Substitutions in a nanobody directed at a Pseudoalteromonas DUF3718 protein

The target was a DUF3718 domain-containing protein from Pseudoalteromonas. Its site was largely helical, with some loop residues, and mixed aliphatic and aromatic side chains with charged ones. All structures and binding effects described here, however plausible, were computed and not measured.

Target sequence: MKYLAVPLLLISLGTQSQESEAEVLDKYVEIQQHSFLAAHLDDKCKFLSSSDRLLLDQAIKALGDEITLHPLNKVKSLGNPFLSATMKERAELYHCDEGVETYVQSKIDIAKIILKHYQ

Starting binder, a 119-residue nanobody (VHH): QVQLVESGGGMVQPGGSLRLSCAASGFTFEGSIMSWVRRAPGKGPEWVSYIAFGDLIILYADSVKGRFTISRDNAKNTLYLQMNSLKPEDTALYYCARRKGLLSRHAYWGQGTQVTVSS

The predicted pose of the binder on its target:
């Protein structure tokens, strides 16, 4: 009975249930939201060096490409542009102070870790 | 070449503990997307735990939450799974896996380590 129900090799390549894949996707979207917020705050406040801003933009693109292609992404047609627009609206609520600068700078360390995966 | 070698399996009584190890080579381990997957006799693979981008993302299957802990040691290029309060239903061949990204179509797998929970 166990062989009859499932093609062995194709199912074994799928390592997570759809519920688990949705939870992973949600975590990636959360990281992406923070990265977009940091990018919009940098647009407004100019906290980042050119090289650090490039790292942030590269990480945004790398995760964005994966989120957009994910089969469980229910907002595929609004993907990264929707997340970016939402975070731009949120960024307008902040003043350019030291707390916001610390937040933005912290996203560069995260960007570096993300980019290590894609190297 | 990516290589993943699991170890630390064995026979243990219900309620016992084991720690699995996965020695990794052939890729930048820090930041990588890694997971534990298990396969019980006559069943398909079941995702157990996920870790990505250092420890920025850590997730568990509901069946193991509170009992299992995933961790990594970047200095040793080693992934761990601490398994406590083991149950007979945890009996399986446990694999360490690396995902290339969210889509997971090209996960790399080790040969697995057997965990047997019985009296």
């Amino acid at each position: 009975m166990k062989y009859l129900a499932v093609p062995l090799l194709l199912i074994s390549l799928g390592t997570q249930s759809q519920e688990s894949e949705a939870e992973v996707l949600d975590k990636y979207v959360e990281i992406q939201q923070h990265s977009f917020l940091a990018a919009h705050l940098d647009d407004k406040c100019k906290f980042l060096s050119s090289s650090d801003r490039l790292l942030l933009d590269q990480a945004i693109k790398a995760l964005g490409d994966e989120i957009t292609l994910h089969p469980l992404n229910k907002v595929k047609s609004l993907g990264n542009p929707f997340l970016s627009a939402t975070m731009k609206e949120r960024a307008e609520l902040y003043h350019c102070d030291e707390g916001v600068e610390t937040y933005v700078q912290s996203k560069i360390d995260i960007a570096k870790i993300i980019l290590k995966h894609y190297q | 070449q990516v290589q993943l070698v699991e170890s630390g399996g064995g026979m243990v009584q219900p309620g016992g503990s084991l720690r699995l190890s996965c020695a990794a080579s052939g890729f930048t381990f820090e930041g990588s997307i890694m997971s534990w997957v298990r396969r019980a006799p006559g069943k398909g693979p079941e995702w157990v735990s996920y870790i990505a981008f250092g420890d920025l993302i850590i997730l568990y299957a509901d069946s193991v939450k509170g009992r299992f802990t995933i961790s990594r040691d970047n200095a040793k290029n080693t992934l761990y799974l601490q398994m406590n309060s083991l149950k007979p239903e945890d009996t399986a061949l446990y694999y360490c896996a690396r995902r290339k990204g969210l889509l997971s179509r090209h996960a790399y797998w080790g040969q697995g380590t057997q965990v047997t929970v019985s009296s």

Residues were numbered sequentially along each chain, not by an antibody scheme. In the starting model, the binder's CDR2 lay against the target's helical surface around Tyr28, CDR1 met Lys116 and His117, and CDR3 reached Glu21 and the stretch from Glu66 to Pro71. Each design was made from, and compared with, the best one so far, termed the incumbent.

1. According to the structural model, Y50R greatly decreased binding to the target. In CDR2, Tyr50 had rested against target Val24 and hydrogen-bonded to target Tyr28, whereas the arginine variant could not be placed reliably. A flexible, charged side chain was probably a poor replacement for an aromatic ring on this largely nonpolar patch. The starting design remained the incumbent.

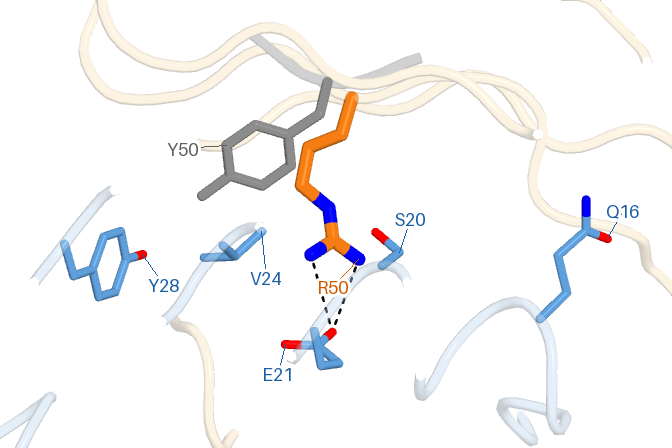
Y50R near target Ser20, Glu21, Val24 and Tyr28, with the old side chain in gray, the new one in orange and target residues in blue. In every panel, a dashed line is a polar contact in that particular model; the discussion ignores those that don't recur across predictions.

2. For variant I33H/L59Y/L102N, predicted affinity fell far below that of the incumbent. Ile33 in CDR1 had contacted target His117, Leu59 in CDR2 had lain along Glu23, Val24 and Lys27, and Leu102 in CDR3 had sat among Tyr28, Glu66 and His70. No dependable pose emerged, and the variant was dropped. Each substitution made an aliphatic contact residue more polar, which may have impaired packing, but their effects could not be separated.

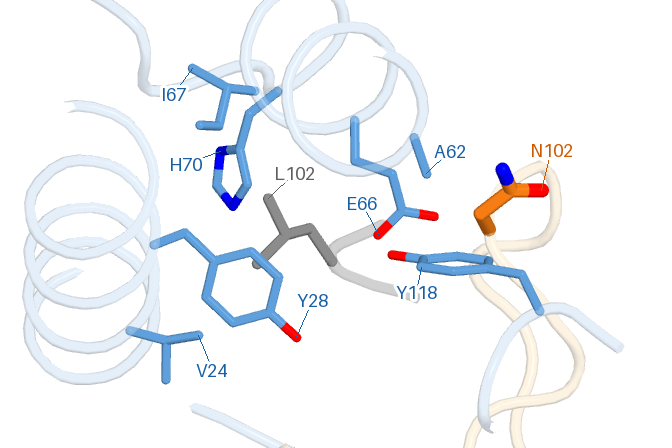
L102N, with the variant laid onto the earlier design's pose, among target Tyr28, Glu66, Ile67 and His70.

3. The G54D/R105P variant, set against the incumbent, was predicted to be a weaker binder. Gly54 in CDR2 had only grazed target Ile113, and Arg105 in CDR3 had made no persistent contact, so lost contacts did not explain the result. The variant's pose was uncertain. Removing a glycine or adding a proline restricts the backbone, and either might have altered a loop. The pair was not retained.

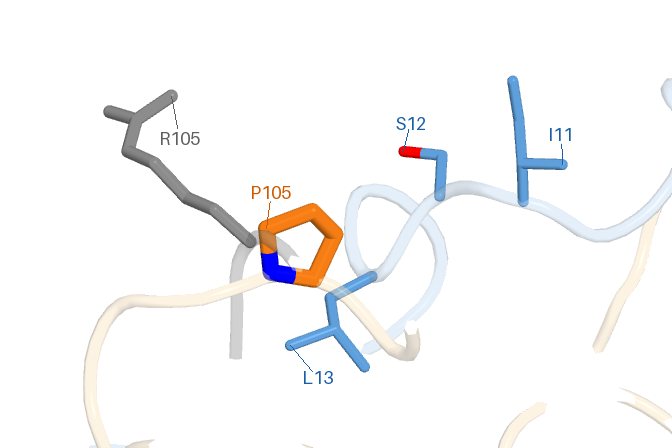
R105P near target Ile11, Ser12 and Leu13.

4. In the model, L59G sharply decreased binding. Glycine removed the CDR2 side chain that had covered target Glu23, Val24 and Lys27, and the complex no longer had a well-defined arrangement. Leucine can pack against both valine and the hydrocarbon stems of charged residues, and this isolated change suggested that such packing mattered here. Leu59 was kept.

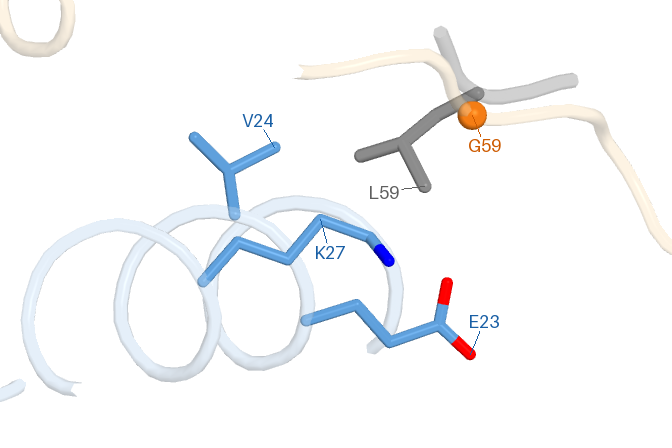
L59G opposite target Glu23, Val24 and Lys27.

5. With G54D/G101R/L103S on the binder, predicted affinity increased relative to the incumbent. In CDR3, Gly101 had scarcely reached target Glu66 and His117, whereas Arg101 packed against Glu66 and formed a salt bridge with it. Leu103 had contacted target Leu69, His70 and Pro71; the smaller Ser103 kept Leu69 and made a backbone hydrogen bond to Glu66. Asp54, like the glycine before it, only brushed target Ile113. Closer engagement of Glu66 was a plausible explanation, although the pose also shifted and no substitution was isolated. This design became the incumbent.

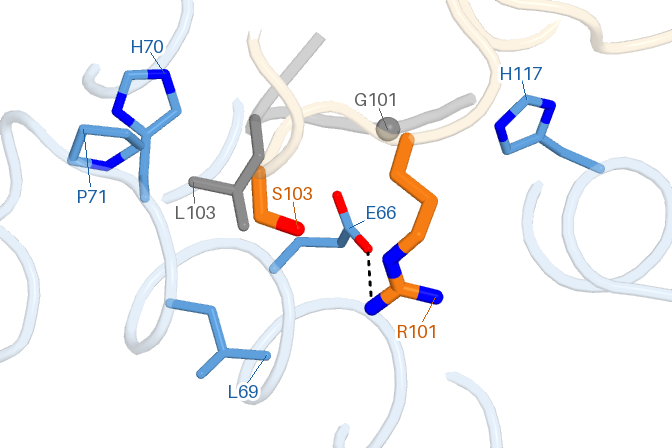
L103S and G101R with target Glu66, Leu69, His70, Pro71 and His117.

6. Compared with the new incumbent, the L59K/R105M variant was a weaker binder in the prediction. Lys59 reached the same target residues as leucine had. Met105 packed against target Ile11 and Glu21, where arginine had merely skimmed Ile11, and binder Leu102 gained contact with target Leu25. The added contacts thus did not account for the outcome. A charge placed near target Val24 and Lys27, or the loss of the arginine, may have outweighed them. Neither substitution was kept.

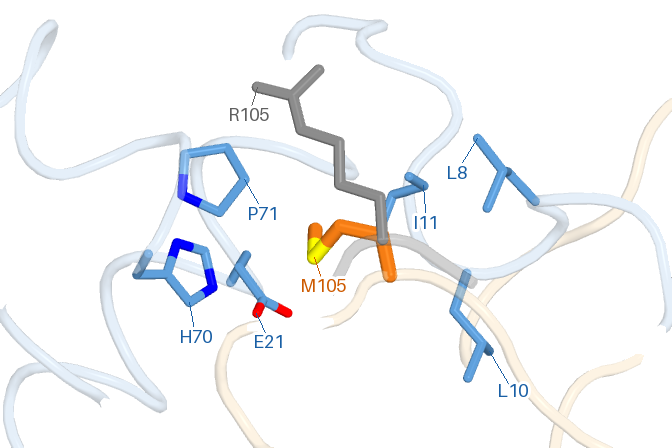
R105M near target Leu8, Leu10, Ile11 and Glu21.

7. According to the model, R99K decreased binding. Arg99 in CDR3 had formed a salt bridge with target Glu21, whereas Lys99 lost it and made only marginal contact with target His117. Positive charge alone was apparently insufficient, perhaps because lysine lacks the reach and hydrogen-bonding geometry of the guanidinium group. Arg99 was retained.

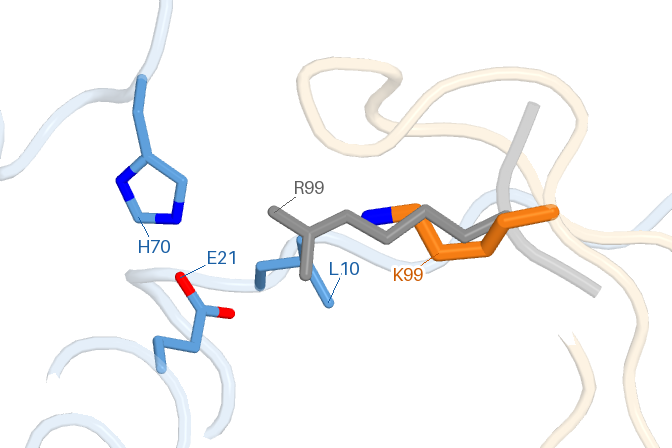
R99K with target Leu10, Glu21 and His70.

8. For variant T28N, computed affinity roughly matched that of the incumbent. Both small polar residues at this CDR1 position lay at the fringe of target Lys116. Elsewhere, binder Asp54 gained a salt bridge to Lys116, Leu56 reached target Ile113, and Arg101 met target Tyr118 while losing its salt bridge to Glu66. These rearrangements brought no evident net benefit, and the incumbent stood.

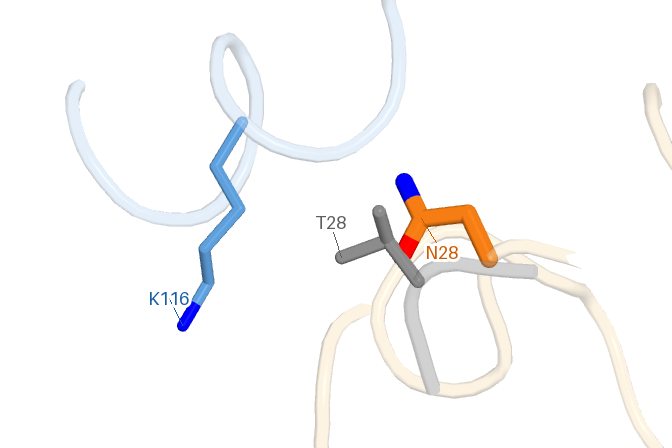
T28N beside target Lys116.

9. The D54G variant, set against the incumbent, was predicted to bind more weakly. This reversion isolated one substitution from design 5 and indicated that Asp54 contributed in this background. It also made proline the likelier cause of the loss in design 3. The contacts offered no explanation, since both residues only grazed target Ile113. Attraction to nearby target Lys116, or a less flexible CDR2, might have favored aspartate, which was kept.

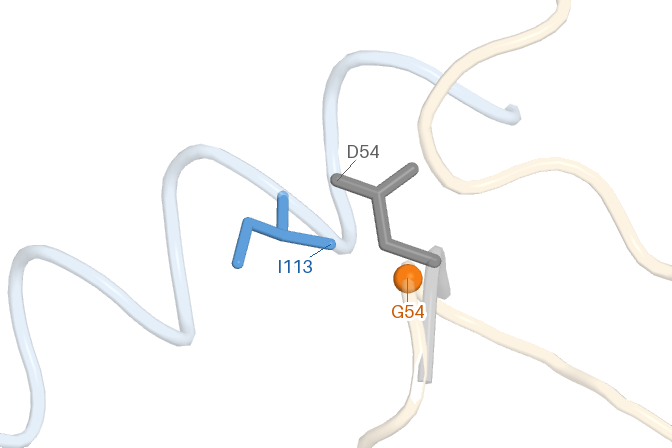
D54G beside target Ile113.

10. In the structural model, R99K/L102F left binding essentially unaffected. Lys99 again lost the salt bridge to target Glu21. Phe102 preserved the leucine's contacts with target Val24, Tyr28, Glu66 and His70 and extended to Leu25 and Ile67. Binder Asp54 and Ser103 also settled against target Ile113 and His70, respectively. Because R99K alone had been unfavorable, the larger ring probably compensated by filling more of this hydrophobic recess. L102F was not tested alone, and the incumbent was unchanged.

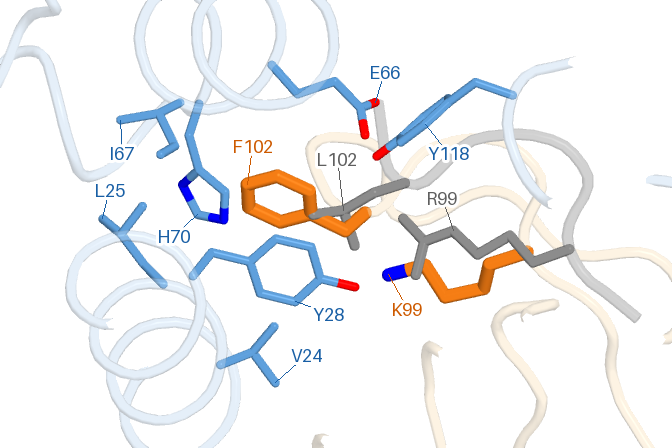
L102F and R99K with target Val24, Leu25, Tyr28, Glu66, Ile67 and His70.

11. With T28Q/D54Y/R99Y on the binder, predicted affinity decreased greatly. The variant had no reliable placement and was discarded. Thr28 had been peripheral, but the other substitutions replaced Asp54, beside target Ile113, and Arg99, the partner of target Glu21, with bulky neutral rings. The loss was consistent with designs 7 and 9, although it could not be assigned to one position.

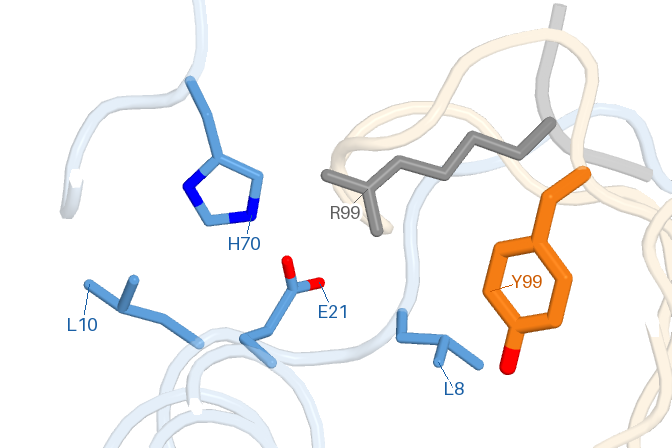
R99Y near target Leu8, Leu10, Glu21 and His70.

12. The F53L variant was modelled as a binder about equivalent to the incumbent. Phe53 in CDR2 had spanned target Tyr28, Leu63, Ile114, His117 and Tyr118, of which leucine retained Tyr28 and His117. Binder Ile33 also lost contact with His117, and Tyr50 its hydrogen bond to Tyr28. A new salt bridge from Asp54 to target Lys116 and packing of Leu56 against target Ile113 may have offset these losses. A smaller hydrophobic residue thus appeared tolerable, but Phe53 was kept.

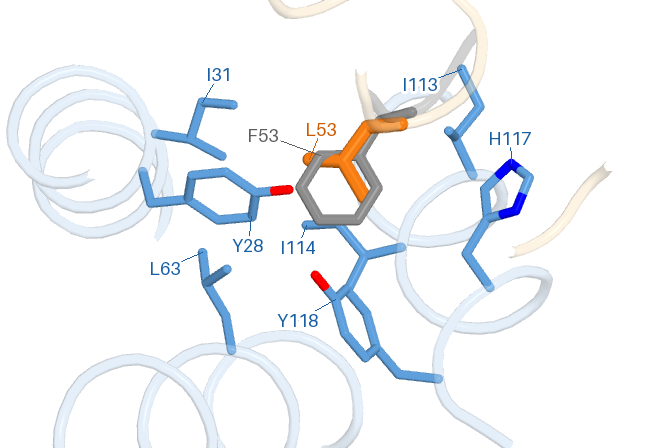
F53L among target Tyr28, Leu63, Ile114, His117 and Tyr118.

13. According to the model, R101K/L102A decreased binding. Lys101 still touched target Glu66 but formed no salt bridge. Ala102 kept its backbone hydrogen bond to Glu66 and its contact with target Tyr28, but no longer packed against Val24, Glu66 or His70. Framework Gln111 gained contact with target Tyr3. An underfilled recess, weaker charge pairing or both could have explained the decline, and neither substitution was carried forward.

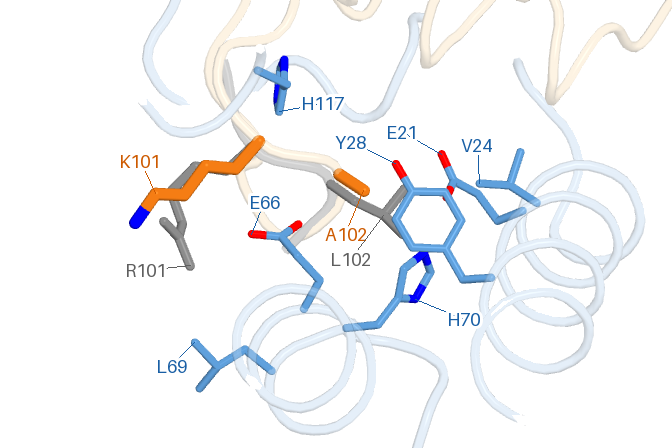
L102A and R101K with target Val24, Tyr28, Glu66 and His70.

14. For variant F53W/R105K/A107D, predicted affinity was lower than the incumbent's. Trp53 added target Ile31 and Ile113 but lost Tyr118, the pose shifted, and binder Gly31 gained a backbone hydrogen bond to target His117. In CDR3, Lys105 brushed target Ser12 instead of Ile11. Ala107 had lightly touched target Leu8 and Leu10, whereas Asp107 held no lasting contact. The larger ring may have displaced the binder, or a carboxylate may have been ill suited to the nearby leucines. The variant was set aside.

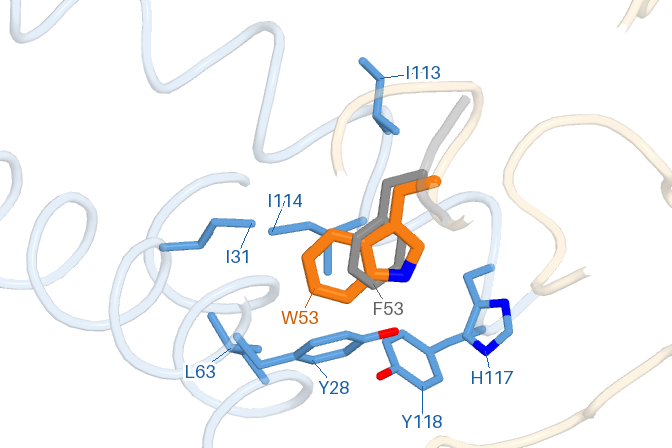
F53W among target Tyr28, Ile31, Leu63, Ile113, Ile114 and His117.

15. The I57Y/L102G variant, set against the incumbent, was predicted to be a much weaker binder. Ile57 in CDR2 had fitted against target Lys27, Tyr28 and Ile31, and Leu102 had also contacted Tyr28 from its recess. No trustworthy pose was obtained. Glycine would have emptied that recess and loosened CDR3, while tyrosine may have crowded the helix, but the two effects were unresolved. The incumbent stood.

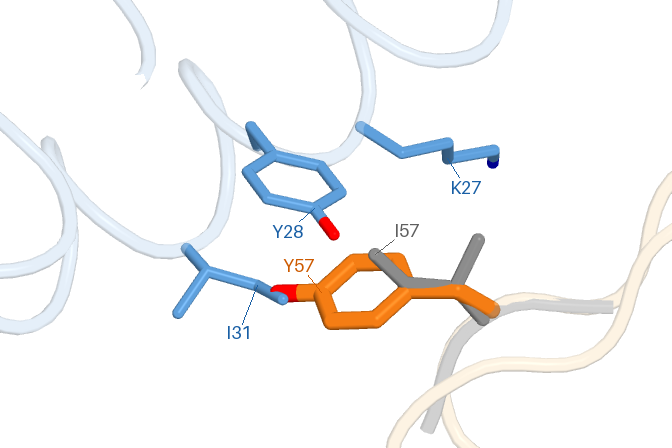
I57Y, with the variant laid onto the earlier design's pose, beside target Lys27, Tyr28 and Ile31.

16. In the model, E30Q/L56I/S103A decreased binding. Gln30 in CDR1 stayed against target Lys116 but, being neutral, lost the glutamate's salt bridge. Ile56 in CDR2 kept contact with target Ile110 and added Ile31. Ala103 remained on target Leu69 without the backbone hydrogen bond to Glu66. The lost polar interactions were plausible causes, though neither was isolated, and the substitutions were not kept.

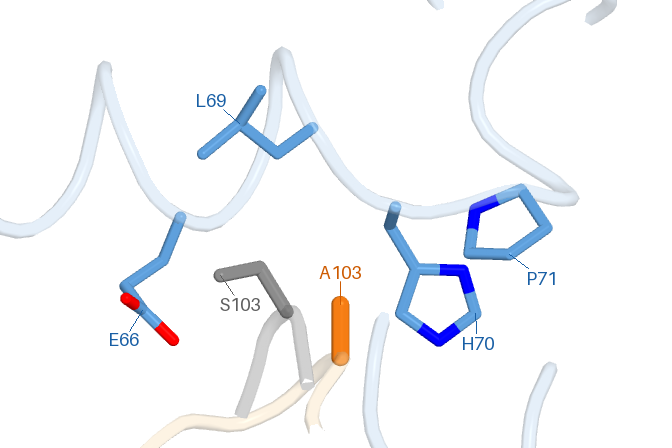
S103A with target Glu66, Leu69, His70 and Pro71.

17. With A52V on the binder, computed affinity increased relative to the incumbent. Ala52 in CDR2 had hardly reached target Tyr28, whereas valine packed against it, probably filling a small gap. Binder Gly31 and Trp47 gained backbone hydrogen bonds to target His117 and Gln16, respectively, and Tyr50 met target Ser20. The improvement came even though Glu30 lost its packing and salt bridge with target Lys116, and Tyr50 its hydrogen bond to Tyr28. This design became the incumbent.

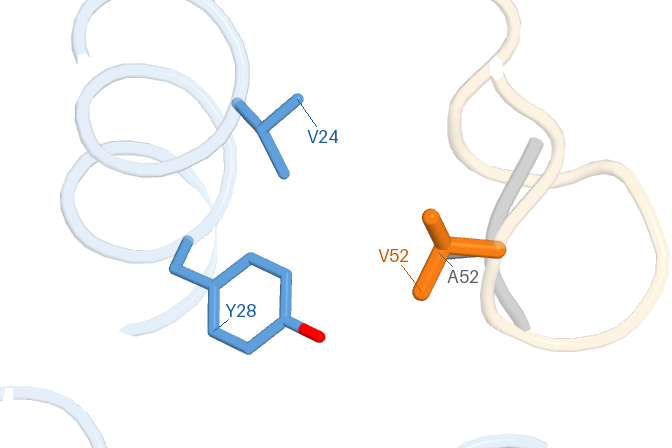
A52V beside target Val24 and Tyr28.

18. Against that incumbent, the T28N/H106E variant was predicted to be a stronger binder. Neither original residue had made a steady contact. Asn28 in CDR1 now grazed target Lys116, and Glu106 in CDR3 skimmed target Ala5 and Pro7. The benefit was possibly indirect, as binder Glu30 recovered its packing and salt bridge with Lys116, and Ser103 gained a hydrogen bond to target Glu66. The neutral result of T28N in design 8 pointed toward H106E, but the background had since changed, leaving the attribution uncertain. Both substitutions were retained.

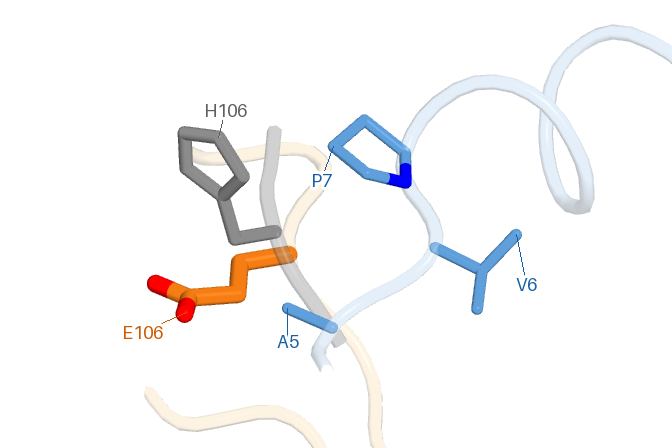
H106E near target Ala5, Val6 and Pro7.

Design 18 was the best overall. It carried T28N/A52V/G54D/G101R/L103S/H106E, had a confidently modelled interface and was predicted to bind far better than the starting nanobody.

Final sequence: QVQLVESGGGMVQPGGSLRLSCAASGFNFEGSIMSWVRRAPGKGPEWVSYIVFDDLIILYADSVKGRFTISRDNAKNTLYLQMNSLKPEDTALYYCARRKRLSSREAYWGQGTQVTVSS

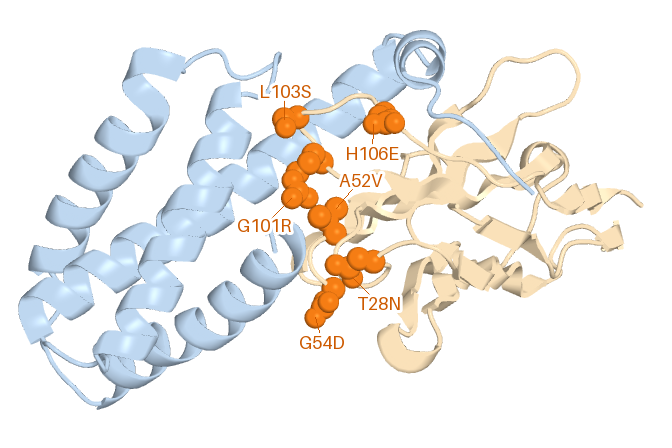
The whole final complex, with the target in pale blue, the binder in pale orange and side chains that differ from the start as orange spheres.

Taken together, the predictions favored a hydrophobic core around target Val24, Tyr28 and Ile31, supplied by binder Tyr50, Val52, Phe53, Ile57, Leu59 and Leu102. Single substitutions supported tyrosine over arginine at position 50, valine over alanine at 52 and leucine over glycine at 59, while position 53 accepted either phenylalanine or leucine. Position 102 appeared to need a large nonpolar side chain, leucine or phenylalanine, although it was only ever changed in combination.

Around this core, the predictions favored complementary polar residues on the binder: Arg99 facing target Glu21, Arg101 and Ser103 beside target Glu66, and acidic Glu30 and Asp54 near target Lys116. The evidence was most direct for Arg99 and Asp54. In the final model, Arg101 packed against Glu66 and Tyr118 and hydrogen-bonded to the His117 backbone, so its role could not be reduced to a salt bridge. The changes to avoid, by these predictions, were stripping core side chains or making them polar, exchanging Arg99 for lysine and, less certainly, placing proline at position 105. Added contacts alone did not ensure better predicted binding.